The surface this nanobody covers on its target, a putative pre-16S rRNA nuclease from Candidatus Azambacteria, is built mainly from helices and loops. The helices offer a largely hydrophobic patch, and the loops beside it are more polar.

Target sequence: MKYLGIDYGEKRIGIAVSDDNGMIAFPHATIENISSTLAEIKKICDAEKPVQIVIGMPMLIGEVSPFMRTIRMFGDALARFVQIPVVYENEIFTTKMATRDGAKKNTLDQSSAALILQSWIDRNRKKE

Starting nanobody, numbered sequentially rather than by an antibody scheme: EVQLVESGGGLVQAGGSLRLSCVASGITSNILNMAWYRQPPGNERDWVATILYDVTDYADSVKGRFTVSRDNAKNTLYLQMNSLEPEDTATYYCWDKGHDIWGQGTLVTVSS

Backbone model:
């Protein structure tokens, strides 16, 4: 079973896909955030056939930022559009620290998606 | 350069309606992720509504009374405000989050 990871950005969206066994996340693509974005993600879903989508969420205690609201709206729209369940993965420390260290922008988007997805895989693999 | 110009504000009595417009100019690209905010006199700017693609969300205080919509052919964002209350008195701003720009605002005054 495969999983899809997403790092949402206002201008670009990073995409990661797991291996067939759902054990290891790989960077897959960075796409522009434009009117056709949901259709482009659907093409990836049709090809890779993930059973779960994982979207990174920068969580803050007690407050909902405009960005967090946008990510929730995006996730809801995407889940309806592709008919695949969406869950959110907290990215407070790992993704933001990597971004602060000056990594290349394009590499950051899909690499950040892979980090988000791998974090979720590792936490859910422990579950039984 | 992208510019946002709000219009449609004014003085209205409680229970009345207004329709605000936010016209984007300078670029013919999409206005995908847009929001309305308002700043009551002497207070901080508060979120009112957001539209992303065709999905909308509203602050609890305006749900059922306000409707955001978009006309992509005109690069225009609308806010239909119904059943206005004195507490809706504020300067209303539109925000194009995709281009990270704000309009200059339009004043709405709701009298008792």
């Amino acid at each position: 079973m495969k999983y899809l990871g997403i790092d949402y950005g206002e201008k670009r969206i990073g995409i990661a896909v797991s291996d067939d066994n759902g054990m290891i996340a790989f960077p897959h693509a960075t796409i522009e955030n434009i009117s056709s974005t949901l259709a482009e993600i659907k093409k990836i879903c049709d090809a890779e056939k993930p059973v779960q989508i994982v979207i990174g969420m920068p969580m803050l205690i007690g407050e909902v930022s405009p960005f967090m609201r946008t990510i929730r709206m995006f996730g809801d729209a995407l889940a309806r559009f592709v008919q695949i369940p969406v869950v959110y993965e907290n990215e407070i420390f790992t993704t933001k620290m990597a971004t602060r260290d000056g990594a290349k922008k394009n590499t950051l988007d899909q690499s950040s998606a892979a980090l988000i997805l791998q974090s979720w895989i590792d936490r859910n693999r422990k579950k039984e | 350069e992208v510019q946002l110009v709000e219009s449609g504000g004014g003085l209205v009595q409680a229970g009345g309606s207004l329709r605000l417009s936010c016209v984007a100019s300078g670029i013919t690209s999409n206005i995908l992720n847009m929001a309305w905010y308002r700043q009551p006199p002497g207070n901080e700017r508060d979120w009112v509504a957001t539209i992303l693609y065709d999905v909308t969300d509203y602050a609890d205080s305006v749900k059922g009374r306000f409707t955001v919509s978009r006309d992509n052919a005109k690069n225009t964002l609308y806010l239909q405000m119904n059943s206005l209350e004195p507490e809706d008195t504020a300067t209303y701003y539109c925000w194009d989050k995709g281009h990270d720009i704000w309009g200059q605002g339009t004043l709405v005054t709701v009298s008792s």

The binder's CDR2 lies across target L38, T70, M73, F74 and A77, while framework W47 rests against target R69. CDR1 meets the loops at target E10, I34 and S35, and CDR3 reaches target P66 and T70. Both chains have an N33, so that residue always carries its owner's name.

All structures and binding effects here come from computation, not experiment. Each variant is built on the best design so far, called the baseline, and compared with it.

## Variant 1: G98N

Binder G98, in CDR3, only grazes target E10 and K11. Replacing it with asparagine is computed to be unfavorable. The new side chain brushes the same residues and target N33 without forming a hydrogen bond, so it may cost the loop glycine's flexibility for little return in this setting.

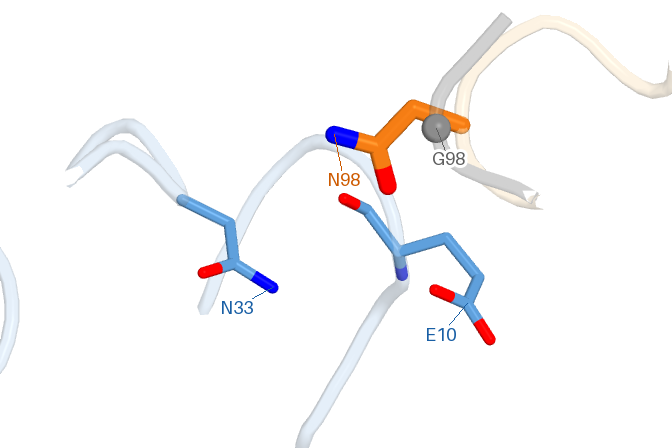
G98N beside target E10 and N33, with the old side chain in gray, the new one in orange and target residues in blue. In every panel, a dashed line is a polar contact in that particular model; only those that persist from model to model count as bonds in the text.

## Variant 2: L52V

In CDR2, L52 sits against target T70, M73 and F74. Shortening it to valine is predicted to destabilize the complex severely, and the model can no longer place the binder reliably. Valine is hydrophobic too, but it branches closer to the backbone and probably cannot fill the same space.

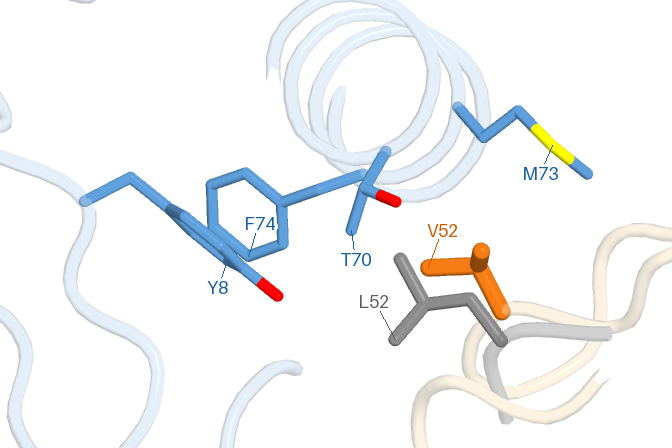
L52V with target Y8, T70, M73 and F74.

## Variant 3: Y53F+D100K

Binder Y53, also in CDR2, hydrogen-bonds to target N33 and leans on L38 and F74. D100, in CDR3, has no lasting contact with the target. This variant ranks lower than the baseline.

Without a hydroxyl, F53 loses the hydrogen bond, and it touches target L38 and A77 instead of L38 and F74. K100 stays clear of the target. Elsewhere, binder L32 gains target N33 and V55 gains D76, but W95 leaves P66. The missing hydroxyl is a plausible cause, though the charge reversal could contribute.

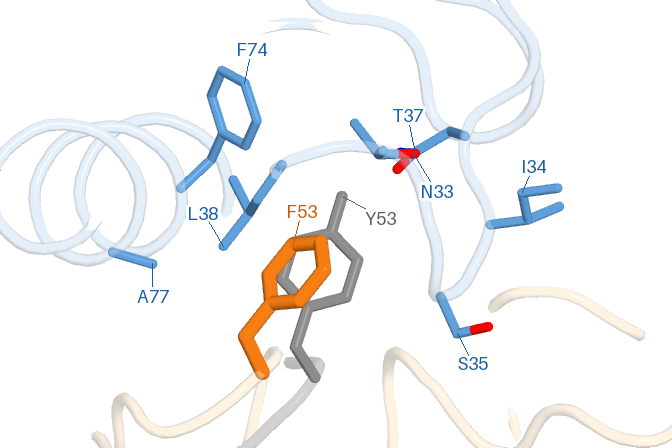
Y53F among target N33, L38, F74 and A77.

## Variant 4: Y53F+G98N

The same ring substitution, at the tyrosine linking target N33 to L38 and F74, now accompanies a change at the glycine near target E10 and K11. The pair is less likely to bind, by the model.

N98 hydrogen-bonds to the backbone of target N33, but F53 again settles against L38 and A77, and binder W95 again loses P66. The repeated pattern suggests that the hydroxyl helps position the ring, although G98N is already unfavorable alone. The starting design remains the baseline.

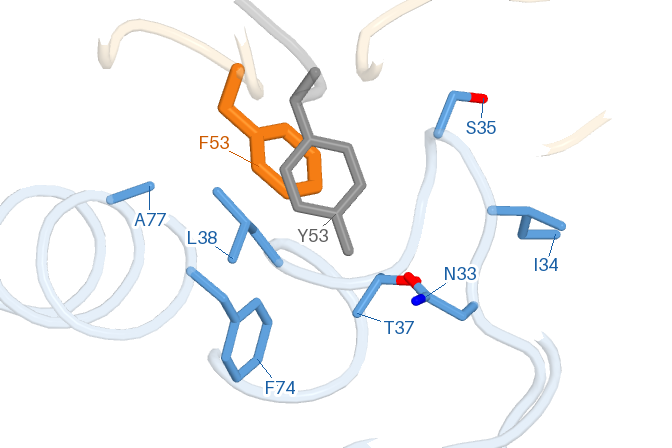
Y53F in this variant, shown with target N33, L38, F74 and A77.

## Variant 5: K97E

Binder K97, in CDR3, hydrogen-bonds to target T70 and the backbone of P66. Reversing its charge is predicted to stabilize the complex greatly, and K97E is carried forward.

E97 keeps a hydrogen bond to T70, nestles against P66 and bonds to the backbone of target F67. Binder Y53 also picks up target T37. The result is surprising because the glutamate lies close to target E10, another negative charge. Perhaps lysine fits this spot poorly, and replacing it lets the binder seat better.

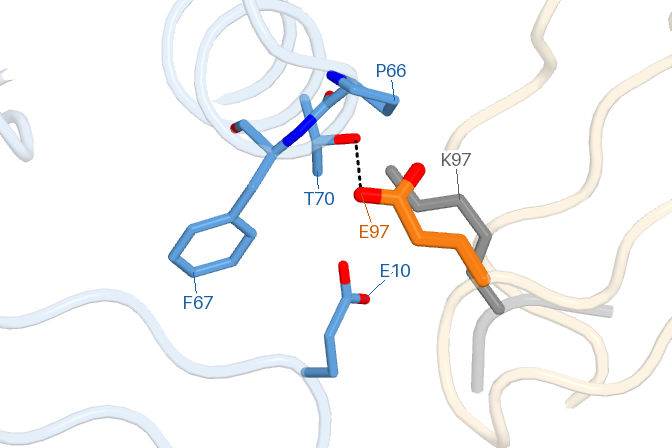
K97E with target E10, P66, F67 and T70.

## Variant 6: L32V+G98N

In CDR1, L32 lies along target N33, I34 and S35, while G98 just skims target E10. With both substituted, the design is expected to be a stronger binder and becomes the baseline.

V32 covers the same stretch with less bulk, and N98 now hydrogen-bonds to E10, including its backbone. Binder L52 gives up target T70, and E97 gives up P66 and F67. An asparagine that is unfavorable in the starting design thus finds a partner among new neighbors, though this comparison cannot divide the credit between the substitutions.

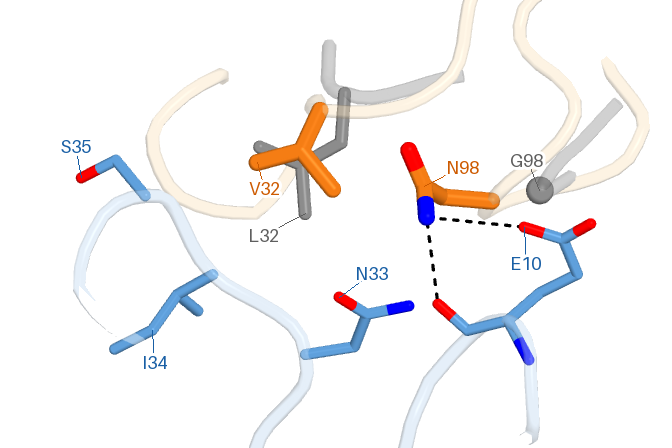
L32V and G98N beside target E10, N33, I34 and S35.

## Variant 7: N33K+W95I

The binder's N33, in CDR1, hydrogen-bonds to target E10 and T70, and W95, in CDR3, rests on target P66. Changing both is computed to be highly unfavorable.

K33 forms a salt bridge with E10 and still bonds to T70, but I95 has no stable contact with the target. Binder E97 loses its bond to T70, and V32 loses target N33. Aromatic rings stack well on proline, so removing tryptophan may be costly, or the long lysine may displace its neighbors.

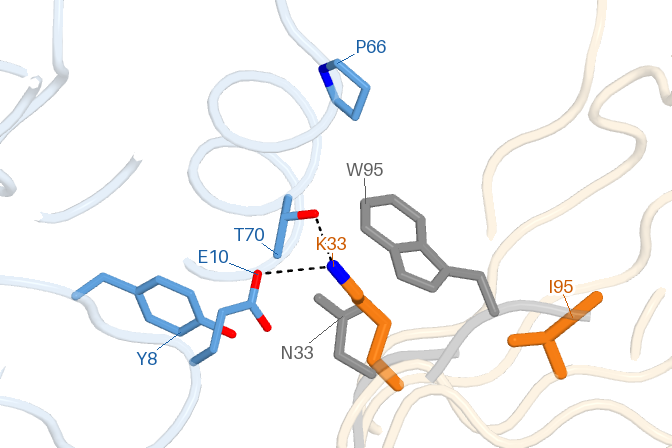
N33K and W95I with target Y8, E10, P66 and T70.

## Variant 8: Y53N

Binder Y53 now touches target T37, L38 and F74 while hydrogen-bonding to target N33. With asparagine there, the design ranks far lower and has no trustworthy bound structure. An amide can form hydrogen bonds, but it probably lacks the reach and broad nonpolar face that this site calls for.

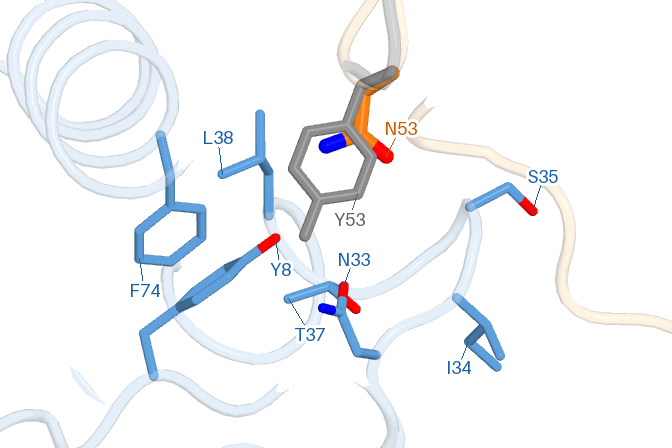
Y53N with target N33, T37, L38 and F74.

## Variant 9: E97L

Binder E97 hydrogen-bonds to target T70 and sits near the like charge of E10. Leucine leaves the ranking essentially unchanged, so the baseline keeps glutamate.

L97 makes only glancing contact with target E10, P66 and T70, and binder N98 loses a hydrogen bond to E10. Relief from charge repulsion may offset the lost bonds. The tie also suggests that K97E owes more to removing lysine than to adding a negative charge.

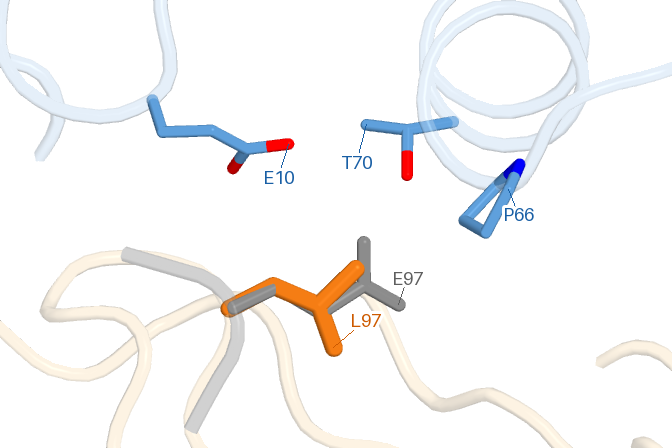
E97L near target E10, P66 and T70.

## Variant 10: N30G+H99R

Both positions are peripheral: N30, in CDR1, brushes target N33 and I34, and H99, in CDR3, brushes target K11. Together the substitutions are predicted to destabilize the complex.

Neither new residue holds on to the target. Binder E97 and N98 settle against target P66 and E10 respectively, but binder N33 loses its bonds to E10 and T70, and V32 slips off target N33. Glycine may loosen CDR1, or arginine may sit poorly near the positive K11.

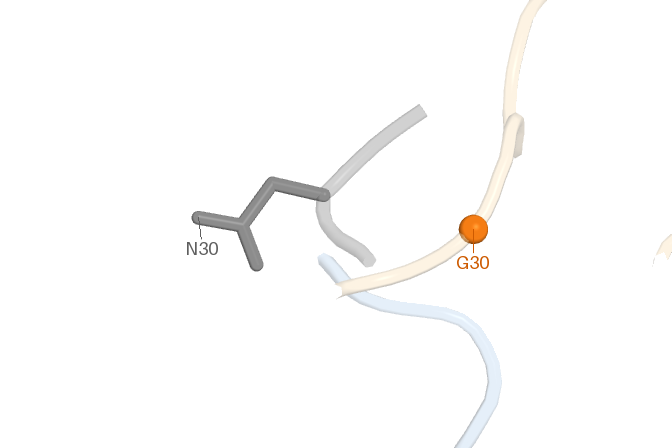
N30G, with the old binder laid onto the new pose and no target residue close enough to draw.

## Variant 11: V32L

This substitution restores the original leucine where binder V32 lies along target N33, I34 and S35. The result is expected to be a weaker binder.

L32 keeps I34 and S35 but loses target N33, and the hydrogen bonds from binder N33 and N98 to target E10 disappear. This isolates a benefit of valine in the current baseline: its smaller size seems to let nearby polar residues reach E10.

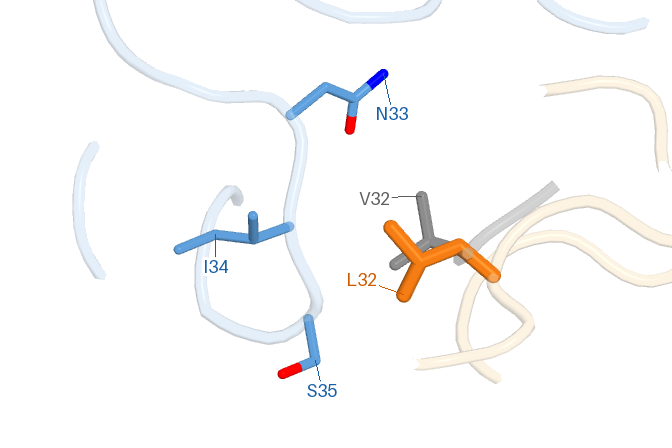
V32L against target N33, I34 and S35.

## Variant 12: Y53Q+N98D

Binder Y53 spans target N33, T37, L38 and F74, and N98 hydrogen-bonds to target E10. The double substitution is much less likely to bind, by the model, which finds no convincing docked arrangement.

Glutamine removes the aromatic ring, while aspartate replaces a hydrogen-bond donor with a negative charge that could repel E10. Either might be enough to explain the result.

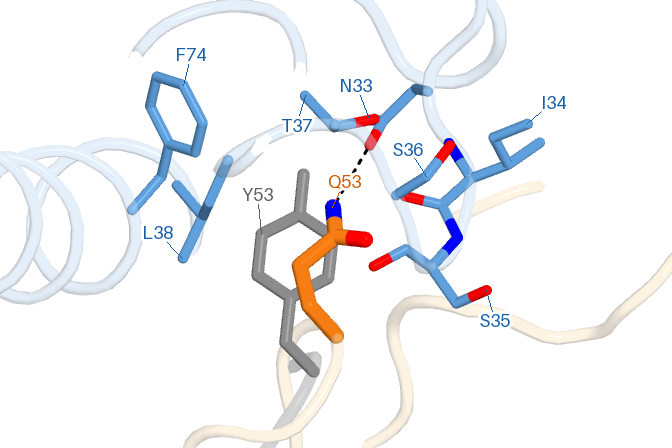
Y53Q with target N33, T37, L38 and F74.

## Variant 13: N30S

Binder N30 sits at the rim, lightly touching target N33 and I34. Serine is computed to be about neutral, and the baseline stays as it is. S30 makes the same faint contacts, suggesting that one small polar residue serves as well as another here.

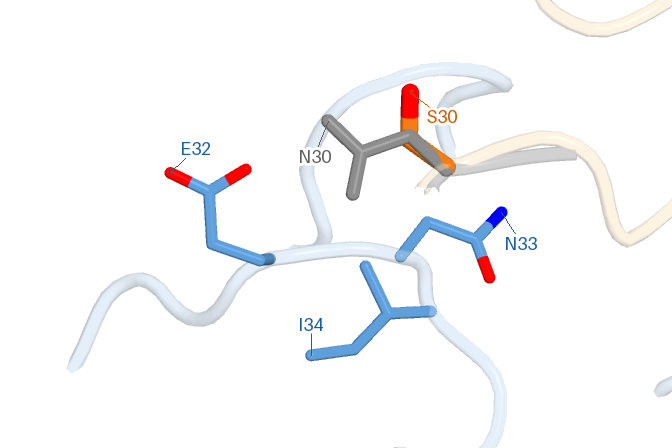
N30S near target E32, N33 and I34.

## Variant 14: N30F+Y53W

Larger side chains replace both N30, at the edge of target N33 and I34, and Y53, which bonds to target N33 and contacts T37, L38 and F74. The variant ranks lower.

W53 keeps all of tyrosine's partners and adds a hydrogen bond to the backbone of target I34, while F30 merely grazes S35. Binder L52 regains target T70, but V32 loses I34, and binder N33 and N98 each lose a bond to E10. Extra bulk at either position may disturb the polar side of the interface.

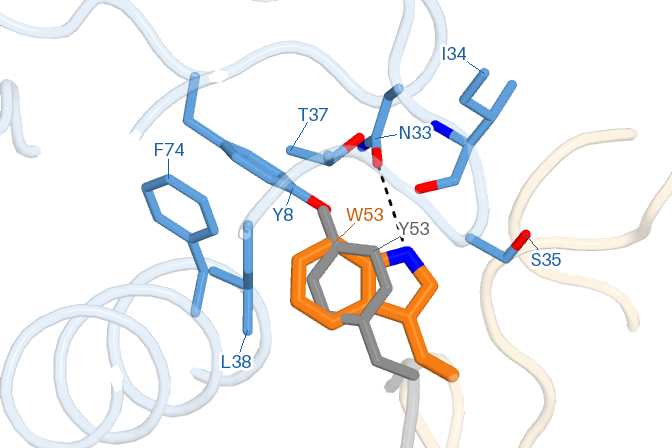
Y53W with target N33, I34, T37, L38 and F74.

## Variant 15: L52M

In the baseline, binder L52 presses against target M73 and F74. The longer, more flexible methionine is computed to be strongly unfavorable.

M52 keeps both contacts and reaches target T70, as does binder E97. However, binder N33 trades its bonds to E10 and T70 for one to target Y8, and V32 loses target N33. Since valine also fares badly, this site appears to select for leucine's shape as well as its hydrophobicity.

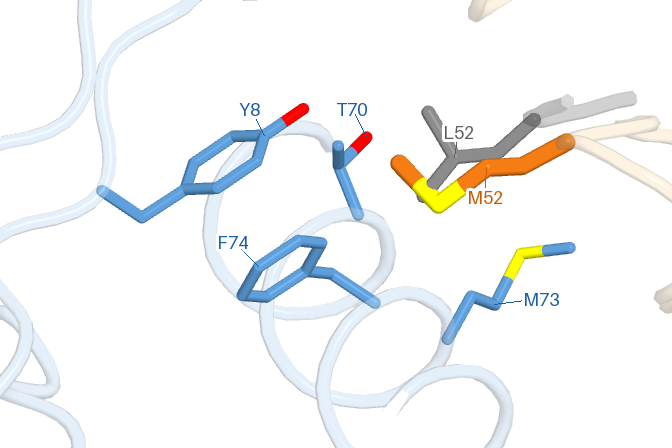
L52M with target Y8, T70, M73 and F74.

## Variant 16: V32R+E97A

Binder V32 follows the target loop from N33 to S35, and E97 hydrogen-bonds to target T70. Substituting both is expected to give a much weaker binder.

R32 bonds to target N33 and the E10 backbone and touches I34, but not S35. A97 only skims E10. Binder L52 regains T70, while Y53 loses target F74. Arginine may be too large for its place, or alanine too small, and the pairing cannot tell these apart.

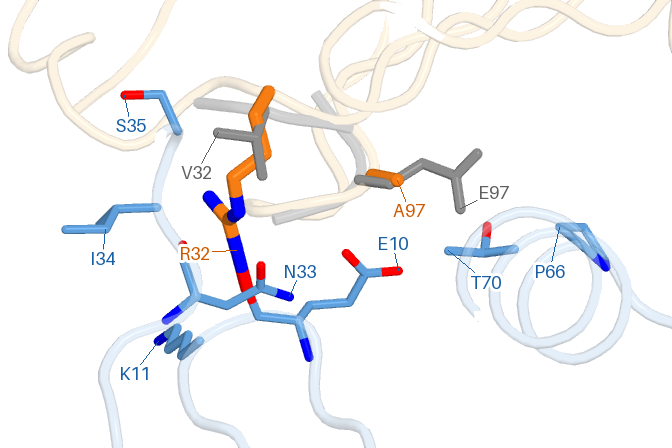
V32R and E97A with target E10, N33, I34, S35 and T70.

## Variant 17: L52M+Y53V

These CDR2 neighbors together cover target T37, L38, M73 and F74, with Y53 also bonding to target N33. Replacing both is predicted to destabilize the complex sharply, leaving the binding geometry uncertain. Methionine is already highly unfavorable alone, and valine probably compounds the problem by offering neither a ring nor a hydroxyl.

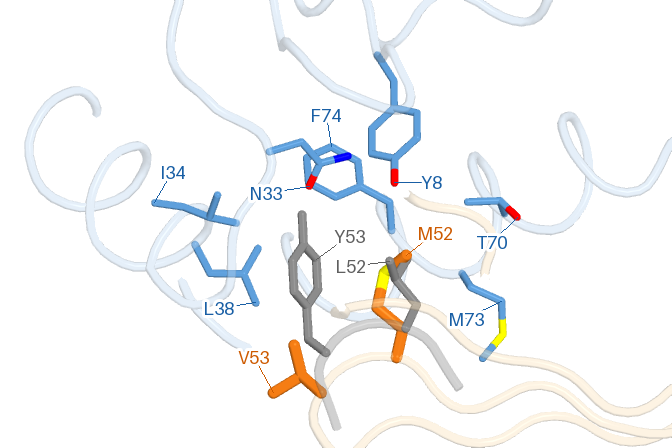
L52M and Y53V with target N33, L38, T70, M73 and F74.

## What this target wants

The best design overall is variant 6, which carries L32V+K97E+G98N. It ranks far higher than the starting nanobody, and its interface is modelled with confidence.

Final sequence: EVQLVESGGGLVQAGGSLRLSCVASGITSNIVNMAWYRQPPGNERDWVATILYDVTDYADSVKGRFTVSRDNAKNTLYLQMNSLEPEDTATYYCWDENHDIWGQGTLVTVSS

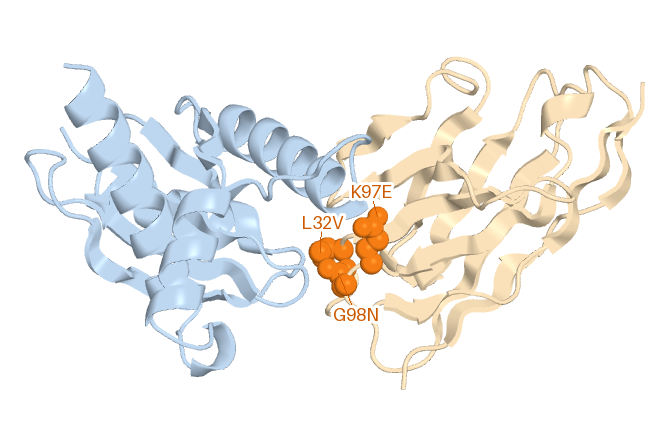
The whole final complex, with the target in pale blue, the binder in pale orange and side chains that differ from the start as orange spheres.

The predictions favor a closely fitted CDR2 over the helical patch. Binder position 52 prefers leucine against target M73 and F74. Position 53 prefers tyrosine, whose ring covers T37, L38 and F74 while its hydroxyl can reach target N33. Every variant that changes either position ranks lower, and those with a nonaromatic residue at 53 rank far lower. Binder T50 and D57 on M73, V55 on A77 and W47 on R69 complete this side, though none is varied.

On the loop side, the model favors a compact valine at binder position 32, with asparagines at 33 and 98 hydrogen-bonding to target E10. The value of N98 appears to depend on its surroundings. Position 97 does equally well with glutamate or leucine, and position 30 accepts asparagine or serine. W95 on target P66 looks worth keeping, although it is never tested alone.

The predictions argue against lysine at 97, valine or methionine at 52, loss of the ring at 53 and extra bulk at 32. They also caution against judging a substitution by its own contacts, since a new salt bridge or hydrogen bond repeatedly appears in a lower-ranked design whose neighboring residues have lost theirs.